# Fitting an antibody Fv to a Flavobacteriaceae cupin domain

The binder covers two adjoining surfaces of a cupin domain-containing protein from Flavobacteriaceae. One is a stretch of loop rich in glutamate, asparagine and glutamine, with a tryptophan in the middle. The other is a patch of strands where hydrophobic side chains sit among aspartates.

Target sequence: MKVYNFWRPIVISLIILLLFSCKSKNETKPTITTLLETSESWNGNQLPNYLKGKPEVTILKVVIPSKTKLAIHKHSVINAAVVLKGELSVITEQKDTLHIKTGDAFTEVVDTWHYGINNGNVPAELIVFYAGVEGVPNTTAKQVE

Starting Fv: VH: EVQLQQSGAELVKPGASVKLSCTASGFTLRISNIHWVKQRPEQGLEWIGRIINMINKAKYDPKFQGKATITADTSSNTAYLQLSSLTSEDTAVYYCARGERKNYWGQGTTLTVSS VL: DIVLTQSQKFMSTSVGDRVSVTCKASQNVDNYFAWYQQKPGQSPKALIYSATYRASGVPDRFTGSGSGTDFTLTISNVQSEDLAEYFCQQSSSDPFTFGGGTKLEIK

Folding the sequences together gives this model.
């Protein structure tokens, strides 16, 4: 009888047991983690009141390539974001500067000129939420002469 | 359970500096701003300033520019108020408070400046 | 700086009464406005935020009203434990400012 055949079932069984042990985590209970709780934008400015009107919620996935600077813009509505991947810096015309990375959440500045820049080596991916109103643009680009 | 635990009472001489601490528990400083408030007998409450922990930037009432320095250490979940060039006018109770949820005030730290 | 004026420095009342504490801002603060209670020997405690909303755990007898420049804290059915000093605060612009306070005495 070959020793190879006798030992193979035992090795396979041990590997399967180790895999099940690694999977036997206690994950039966939901967890809640607060990522953000604020009435201010990330630079400490007071957020405006929610606009009145017919709601128009927008959720975007934004992908910003590495070494990319976005155009200067502003938002007229409350908006918040979460970084899914990578890193980003957000800079206002007043030079307030936010540095964010994977897992970070923030409330963006409102009615304030700013831009994002990805100085990292990988694309930045964000989910952006706008608490908007029909007929009010979420974003306005800065006009150049 | 949210708490702000402040450092103990201080008795210091004029001209010295002091650093008061405010340690948060039940929440992470990064997601919240910490305010500092001065209270003198008979003079009510004065806002000193706040630390915006997300960008590590302090903003001050101009009356406290040069007097107060507000900092934080997110690794120890602790905010600090440093007061320099102390005078009798700095004798007060100093509170820290969580910015957006004002019902989370520290217990206060009594500072006495006496020769 | 936005000045908040509490014209009543002292008020005296009895248990069961209704009392109103007023605060006037020197310029429009919209609803970026709060009321605080400070009992003797204690830290301030938030009563009202955003001008009209009760903070958690605050009894229904406390109500905030007003917007812009004129604000009122009303205490209905005053209780003996309402012996405190009451402060208004604005957070519309830096620096944040407080009113001078109103001390409420219970007969």
């Amino acid at each position: 009888m070959k020793v190879y055949n006798f030992w193979r079932p035992i090795v396979i069984s041990l590997i399967i047991l180790l895999l099940f042990s690694c999977k036997s985590k206690n994950e039966t209970k939901p967890t809640i983690t607060t990522l953000l709780e604020t009435s201010e934008s990330w630079n400490g400015n007071q957020l405006p009141n929610y606009l009145k009107g017919k709601p128009e919620v927008t959720i975007l996935k934004v992908v910003i390539p590495s070494k990319t600077k976005l155009a200067i813009h502003k938002h007229s509505v409350i908006n918040a974001a979460v970084v899914l991947k990578g890193e980003l810096s957000v800079i206002t015309e007043q030079k307030d500067t936010l540095h964010i990375k994977t897992g970070d959440a923030f409330t963006e500045v409102v009615d304030t000129w700013h831009y994002g820049i990805n100085n990292g080596n990988v694309p930045a991916e964000l989910i952006v939420f706008y608490a908007g109103v029909e007929g009010v643009p979420n974003t306005t680009a800065k006009q150049v002469e | 359970e949210v708490q702000l635990q402040q450092s103990g009472a201080e008795l210091v001489k004029p001209g010295a500096s002091v650093k008061l601490s405010c340690t948060a528990s039940g929440f992470t400083l990064r997601i919240s701003n910490i305010h500092w408030v001065k209270q003198r007998p008979e003079q009510g409450l004065e806002w000193i300033g706040r630390i915006i922990n997300m960008i590590n930037k302090a903003k001050y009432d101009p009356k406290f520019q040069g007097k107060a320095t507000i900092t934080a250490d997110t690794s120890s979940n602790t905010a600090y108020l440093q007061l320099s060039s102390l005078t009798s006018e700095d004798t007060a109770v100093y509170y820290c408070a969580r910015g957006e949820r004002k019902n989370y005030w520290g217990q206060g730290t009594t500072l006495t400046v006496s020769s | 700086d936005i000045v908040l004026t509490q014209s009543q420095k002292f008020m005296s009342t009895s248990v069961g009464d209704r009392v109103s504490v007023t605060c006037k801002a020197s310029q429009n603060v919209d609803n970026y406005f709060a009321w605080y209670q400070q009992k003797p020997g204690q830290s301030p405690k938030a009563l009202i935020y955003s001008a009209t909303y009760r903070a958690s755990g605050v009894p229904d007898r406390f109500t905030g009203s007003g917007s812009g420049t004129d604000f009122t804290l009303t205490i209905s059915n005053v209780q003996s434990e309402d012996l405190a000093e009451y402060f208004c605060q604005q957070s519309s612009s830096d620096p944040f400012t407080f009113g001078g306070g109103t001390k409420l005495e219970i007969k």

Nothing here is measured: the structures are predicted, and each outcome comes from comparing computed interfaces. Each trial mutates the parent, meaning the best design so far. Numbering is sequential along each chain, rather than by an antibody scheme. Binder residues are labelled heavy-chain or light-chain, and all others belong to the target.

## Trial 1: glutamine in place of heavy-chain Ile31, glycine in place of heavy-chain Glu100

Heavy-chain Ile31, in CDR-H1, rests against Thr34. Heavy-chain Glu100, in CDR-H3, lies against Ser39 and Glu40, putting two negative charges close together.

The pair ranks about level with the parent and is not kept. The glutamine only grazes Glu37, the glycine makes no lasting contact, and heavy-chain Arg98 loses its salt bridge to Glu37. Lost contacts may cancel any relief from charge repulsion.

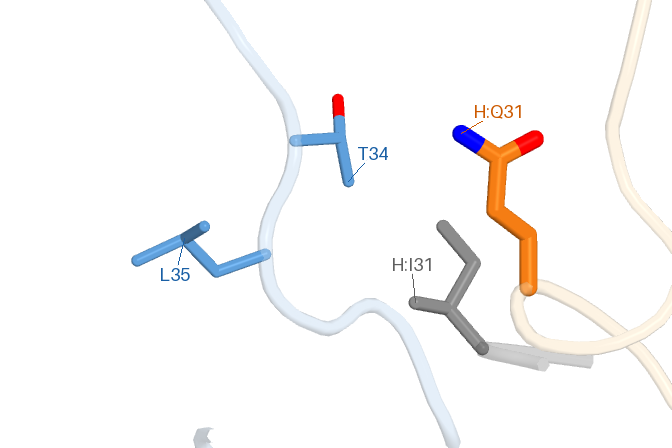
Glutamine in place of heavy-chain Ile31 near Thr34 and Leu35, with the old side chain gray, the new one orange and target residues blue. In every panel, a dashed line is a polar contact in that particular model; a bond that most other predictions lack is treated as absent in the text.

## Trial 2: leucine in place of heavy-chain Arg30, threonine in place of heavy-chain Asn33

In CDR-H1, the arginine forms a salt bridge with Asp104 and the asparagine hydrogen-bonds to Glu40.

This variant scores far below the parent, and the model cannot place it reliably. Leucine cannot pair with a carboxylate and threonine has less reach than asparagine, so either could be responsible.

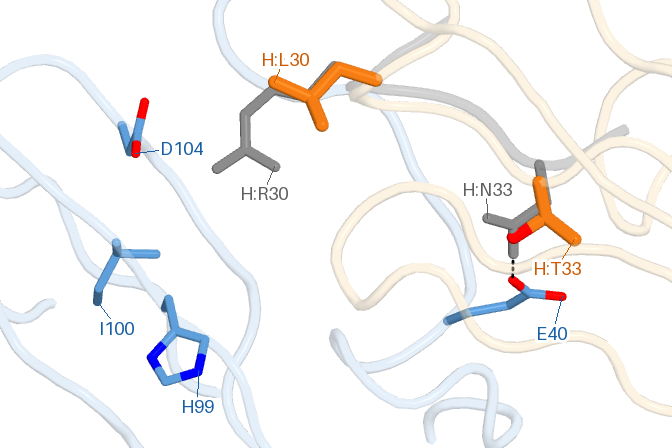
Leucine in place of heavy-chain Arg30 and threonine in place of heavy-chain Asn33, with Glu40 and Asp104.

## Trial 3: arginine in place of heavy-chain Lys57, isoleucine in place of heavy-chain Lys59

Both lysines sit in CDR-H2. The first pairs with Asp96, while the second skims Asn43, Gly44 and Asn45.

The ranking hardly moves, so the parent stays. Arginine preserves the salt bridge and adds a hydrogen bond to the Asn43 backbone. Isoleucine finds no steady partner, and light-chain Asn31 loses its bond to Asn49. Either positive side chain appears to suit Asp96.

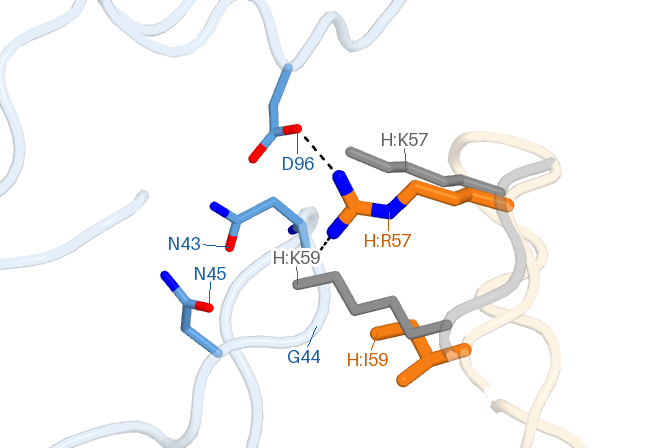
Arginine in place of heavy-chain Lys57 and isoleucine in place of heavy-chain Lys59, with Asn43, Gly44, Asn45 and Asp96.

## Trial 4: arginine in place of heavy-chain Met54, glycine in place of heavy-chain Glu100

Heavy-chain Met54, in CDR-H2, nestles against Trp42, Leu98 and Phe106. Heavy-chain Glu100 still crowds Glu40.

The predicted effect is positive, and this becomes the parent. Arginine lies against Leu98 and hydrogen-bonds to the Ala105 backbone, while glycine has no stable contact. Heavy-chain Arg50 and Arg98 lose their salt bridges. Arginine's long stem and polar tip plausibly suit a hydrophobic patch with accessible backbone. Trial 1 included the same glycine without benefit, which points toward the arginine but does not isolate it.

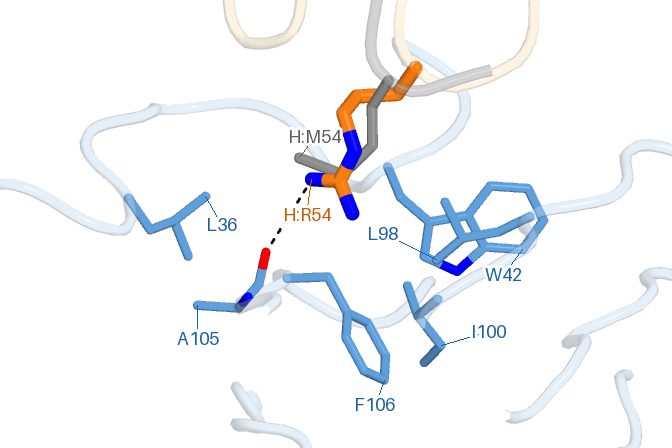
Arginine in place of heavy-chain Met54, with Trp42, Leu98, Ala105 and Phe106.

## Trial 5: valine in place of heavy-chain Ile55, methionine in place of light-chain Tyr32

The isoleucine spans both surfaces, touching Trp42, Asn43, Asp96, Thr97 and Leu98. The tyrosine, in CDR-L1, leans on Gln46 and hydrogen-bonds to the backbone of Leu47 and Asn49.

A large predicted loss follows, with no trustworthy binding pose. Valine is a carbon shorter and methionine lacks tyrosine's ring and hydroxyl, so two anchors may be weakened at once.

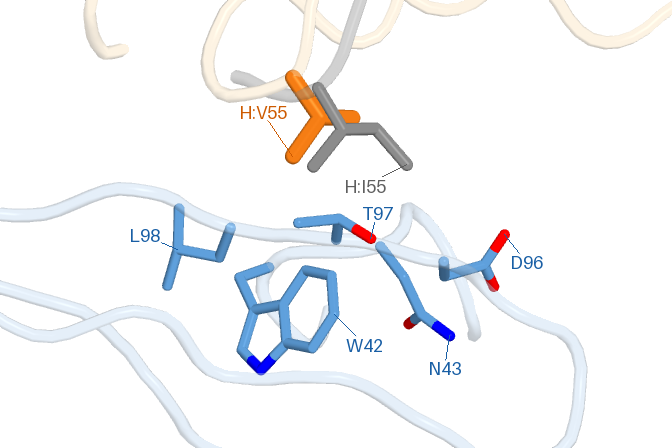
Valine in place of heavy-chain Ile55, with Trp42, Asn43, Asp96, Thr97 and Leu98.

## Trial 6: tyrosine in place of heavy-chain Lys59, lysine in place of heavy-chain Arg101

Heavy-chain Lys59 now hydrogen-bonds to Asn45, and heavy-chain Arg101, in CDR-H3, forms a salt bridge with Glu37.

Predicted binding is weaker, and the variant is dropped. Tyrosine bonds to Asp96, but the new lysine holds no contact, and heavy-chain Arg50 releases the Gly44 backbone. Glu37 may need arginine's reach and broad charged tip, though the tyrosine could also contribute.

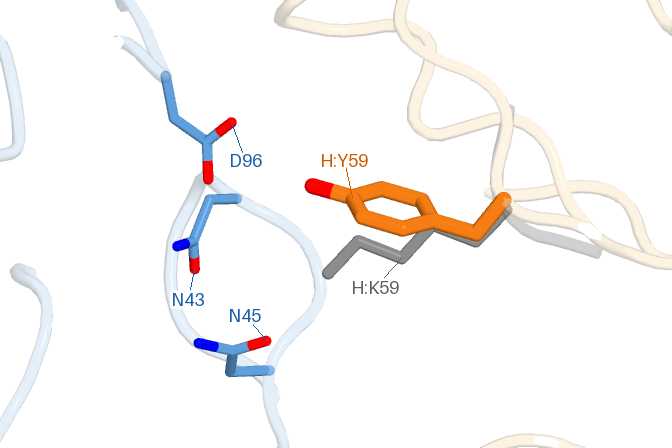
Tyrosine in place of heavy-chain Lys59, with Asn43, Asn45 and Asp96.

## Trial 7: leucine in place of both heavy-chain Gly99 and Gly100

Neither of these CDR-H3 glycines has a steady contact with the target.

The double mutation ranks better and is carried forward. Heavy-chain Leu100 settles against Glu40 and Gln46, while heavy-chain Leu99 stays out of contact. Heavy-chain Lys59 trades Asn45 for a salt bridge to Asp96, and light-chain Ser91 bonds to Gln46. Leucine probably covers the carbon stems of the two polar residues without adding charge. Replacing two glycines may also stiffen the loop.

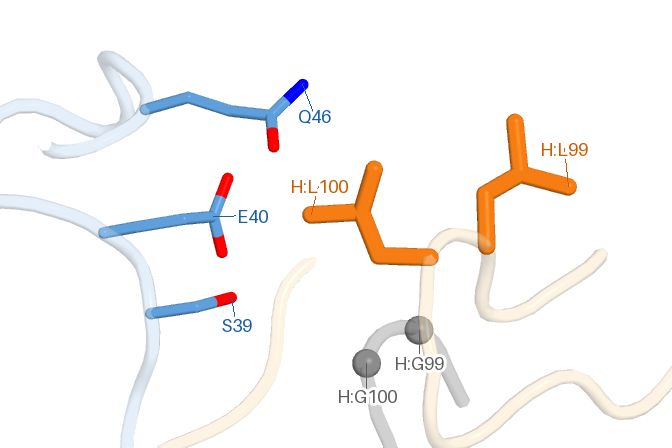
Leucines in place of heavy-chain Gly99 and Gly100, with Ser39, Glu40 and Gln46.

## Trial 8: leucine in place of heavy-chain Arg54, glutamate in place of heavy-chain Lys102

The arginine holds Leu98 and the Ala105 backbone. The lysine, in CDR-H3, now pairs with Glu37.

The result ranks far worse than the parent. Leucine touches only Trp42, and glutamate has no stable partner. Contacts gained in CDR-H1 do not compensate. Losing the backbone bond and reversing a charge near Glu37 are both plausible costs.

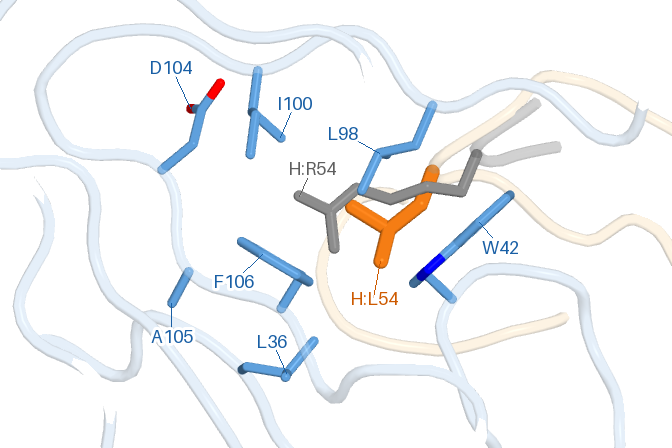
Leucine in place of heavy-chain Arg54, with Trp42, Leu98, Ala105 and Phe106.

## Trial 9: glutamine in place of light-chain Ala55, tryptophan in place of light-chain Phe96

These positions, in CDR-L2 and CDR-L3 respectively, make no consistent target contact.

The variant scores above the parent and replaces it. Glutamine remains out of contact, tryptophan just brushes Gln46, and heavy-chain Arg54 gains packing against Phe106. The contacts explain little here, so the effect may be indirect.

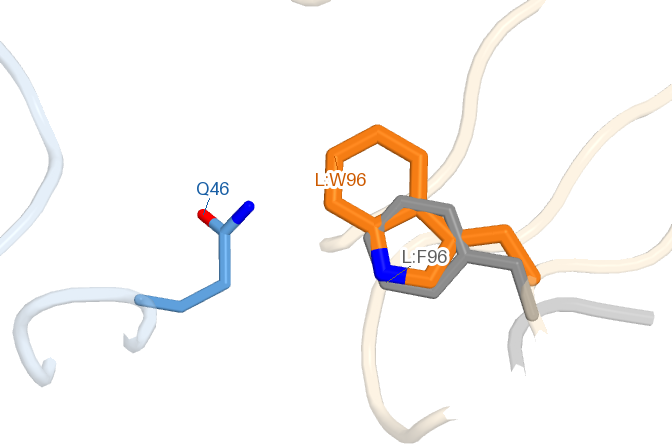
Tryptophan in place of light-chain Phe96, with Gln46.

## Trial 10: arginine in place of heavy-chain Leu100, asparagine in place of light-chain Ser91

The leucine covers Glu40 and Gln46. The serine, in CDR-L3, now only grazes Gln46.

The predicted effect is strongly negative. Yet arginine forms a salt bridge with Glu40 and hydrogen bonds to Ser39 and Gln46, while asparagine's contact remains marginal. Elsewhere, contacts with Phe106, the Glu37 backbone and Asn49 are lost. The larger side chains may shift the Fv, costing more than the new bonds return.

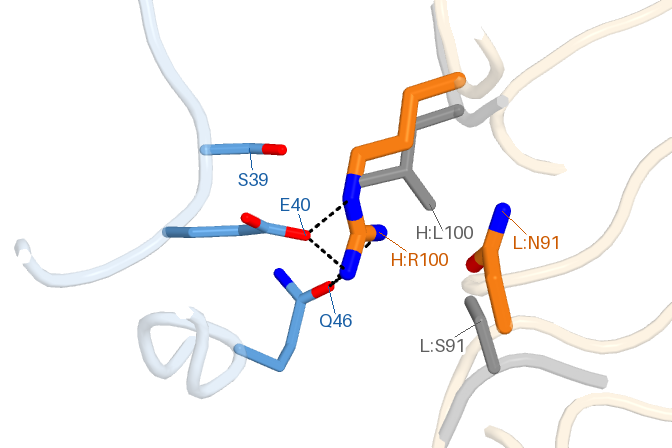
Arginine in place of heavy-chain Leu100 and asparagine in place of light-chain Ser91, with Ser39, Glu40 and Gln46.

## Trial 11: leucine in place of heavy-chain Ile52, alanine in place of light-chain Tyr32

Heavy-chain Ile52, in CDR-H2, sits against Asn43 and Gly44. The tyrosine grips Gln46 and the backbone beyond it.

Predicted binding is much weaker. Leucine keeps only Gly44, alanine holds nothing, and heavy-chain Arg54 comes away from Leu98 and Phe106. As in trial 5, removing the tyrosine is a likely cost, though both times another mutation accompanies it.

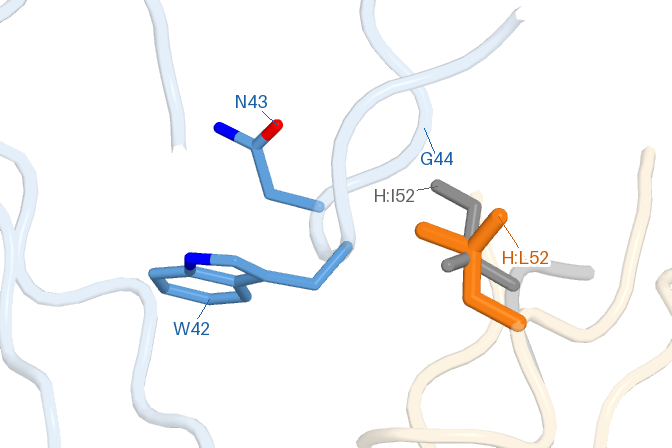
Leucine in place of heavy-chain Ile52, with Trp42, Asn43 and Gly44.

## Trial 12: tryptophan in place of heavy-chain Ile55, asparagine in place of light-chain Ser91

The isoleucine contacts Trp42, Asn43, Asp96 and Leu98, while the serine lightly touches Gln46.

This pair scores well below the parent. Tryptophan retains those partners and bonds to the Thr97 backbone, and asparagine bonds to Gln46. However, heavy-chain Arg54 leaves Leu98 and pairs with Asp104, and heavy-chain Lys57 loses its salt bridge. The bulky ring may displace its neighbours, but the asparagine, shared with trial 10, is also suspect.

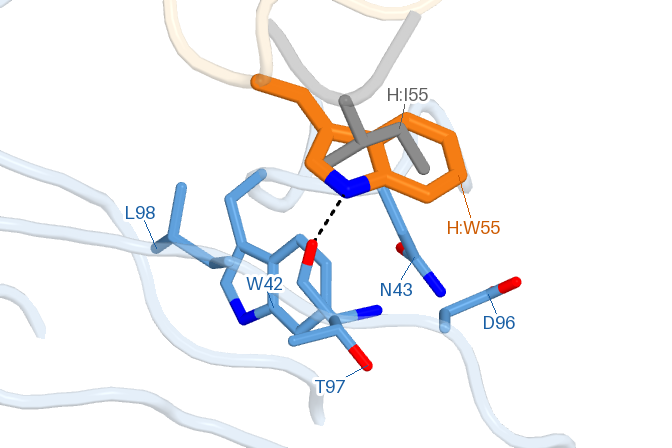
Tryptophan in place of heavy-chain Ile55, with Trp42, Asn43, Asp96, Thr97 and Leu98.

## Trial 13: alanine in place of both heavy-chain Ile52 and Arg101

The isoleucine covers Asn43 and Gly44, and the arginine pairs with Glu37.

The predicted loss is large. Heavy-chain Ala52 keeps only Asn43, and heavy-chain Ala101 merely skims Ser39. Light-chain Tyr32 also loses its bond to Leu47. Trimming both side chains probably loosens the hold on the target loop.

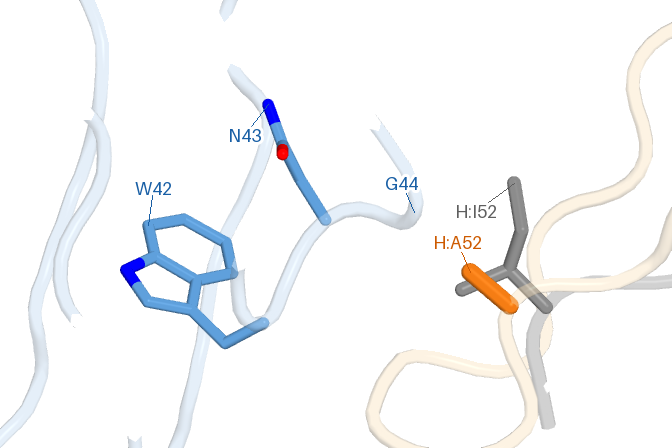
Alanine in place of heavy-chain Ile52, with Trp42, Asn43 and Gly44.

## Trial 14: isoleucine in place of heavy-chain Leu100, arginine in place of light-chain Ser91

The leucine rests on Glu40 and Gln46, with the serine at the fringe of Gln46.

The variant ranks far worse. Isoleucine contacts Glu37 instead, and heavy-chain Arg101 and Lys102 lose contacts with that residue. The new arginine hardly reaches Gln46. Isoleucine's branching near the backbone may reshape CDR-H3, or arginine may be too large for its position.

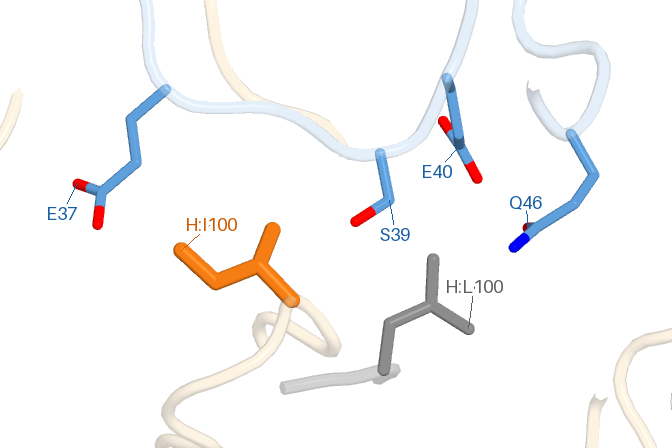
Isoleucine in place of heavy-chain Leu100, with Glu37, Ser39, Glu40 and Gln46.

## The resulting design

The best design comes from trial 9. It carries heavy-chain Arg54, Leu99 and Leu100 with light-chain Gln55 and Trp96. It ranks far better than the start, and its interface is predicted with confidence.

Final Fv: VH: EVQLQQSGAELVKPGASVKLSCTASGFTLRISNIHWVKQRPEQGLEWIGRIINRINKAKYDPKFQGKATITADTSSNTAYLQLSSLTSEDTAVYYCARLLRKNYWGQGTTLTVSS VL: DIVLTQSQKFMSTSVGDRVSVTCKASQNVDNYFAWYQQKPGQSPKALIYSATYRQSGVPDRFTGSGSGTDFTLTISNVQSEDLAEYFCQQSSSDPWTFGGGTKLEIK

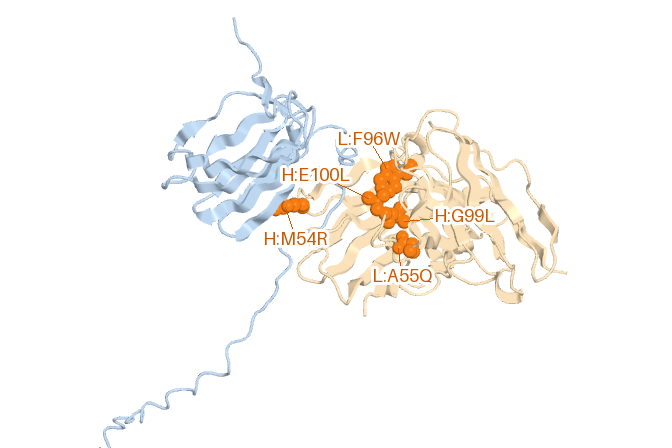
The final complex, with the target pale blue, the binder pale orange and side chains that differ from the start as orange spheres.

## What this target wants

Along the strands, the predictions favor a long side chain with a hydrogen-bonding tip at heavy-chain 54, lying over Leu98 and Phe106 and reaching the Ala105 backbone. They also favor isoleucine at heavy-chain 55, bridging Trp42 and Leu98, and lysine or arginine at heavy-chain 57 for Asp96.

Along the loop, they favor heavy-chain Arg101 and Lys102 against Glu37, with an uncharged heavy-chain Leu100 over Glu40 and Gln46. Heavy-chain Asn33 bonds to Glu40, while heavy-chain Arg50 and Ile52 hold the turn around Gly44. Light-chain Tyr32 supplies a ring for Gln46 and bonds to the backbone, with light-chain Asp30 and Asn31 engaging Asn49.

The predictions argue against negative charge near Glu37, resizing or reshaping the two CDR-H2 isoleucines, removing light-chain Tyr32 and enlarging light-chain Ser91. Because mutations come in pairs, each preference is an inference. Even attractive new bonds can accompany a predicted loss when established contacts give way.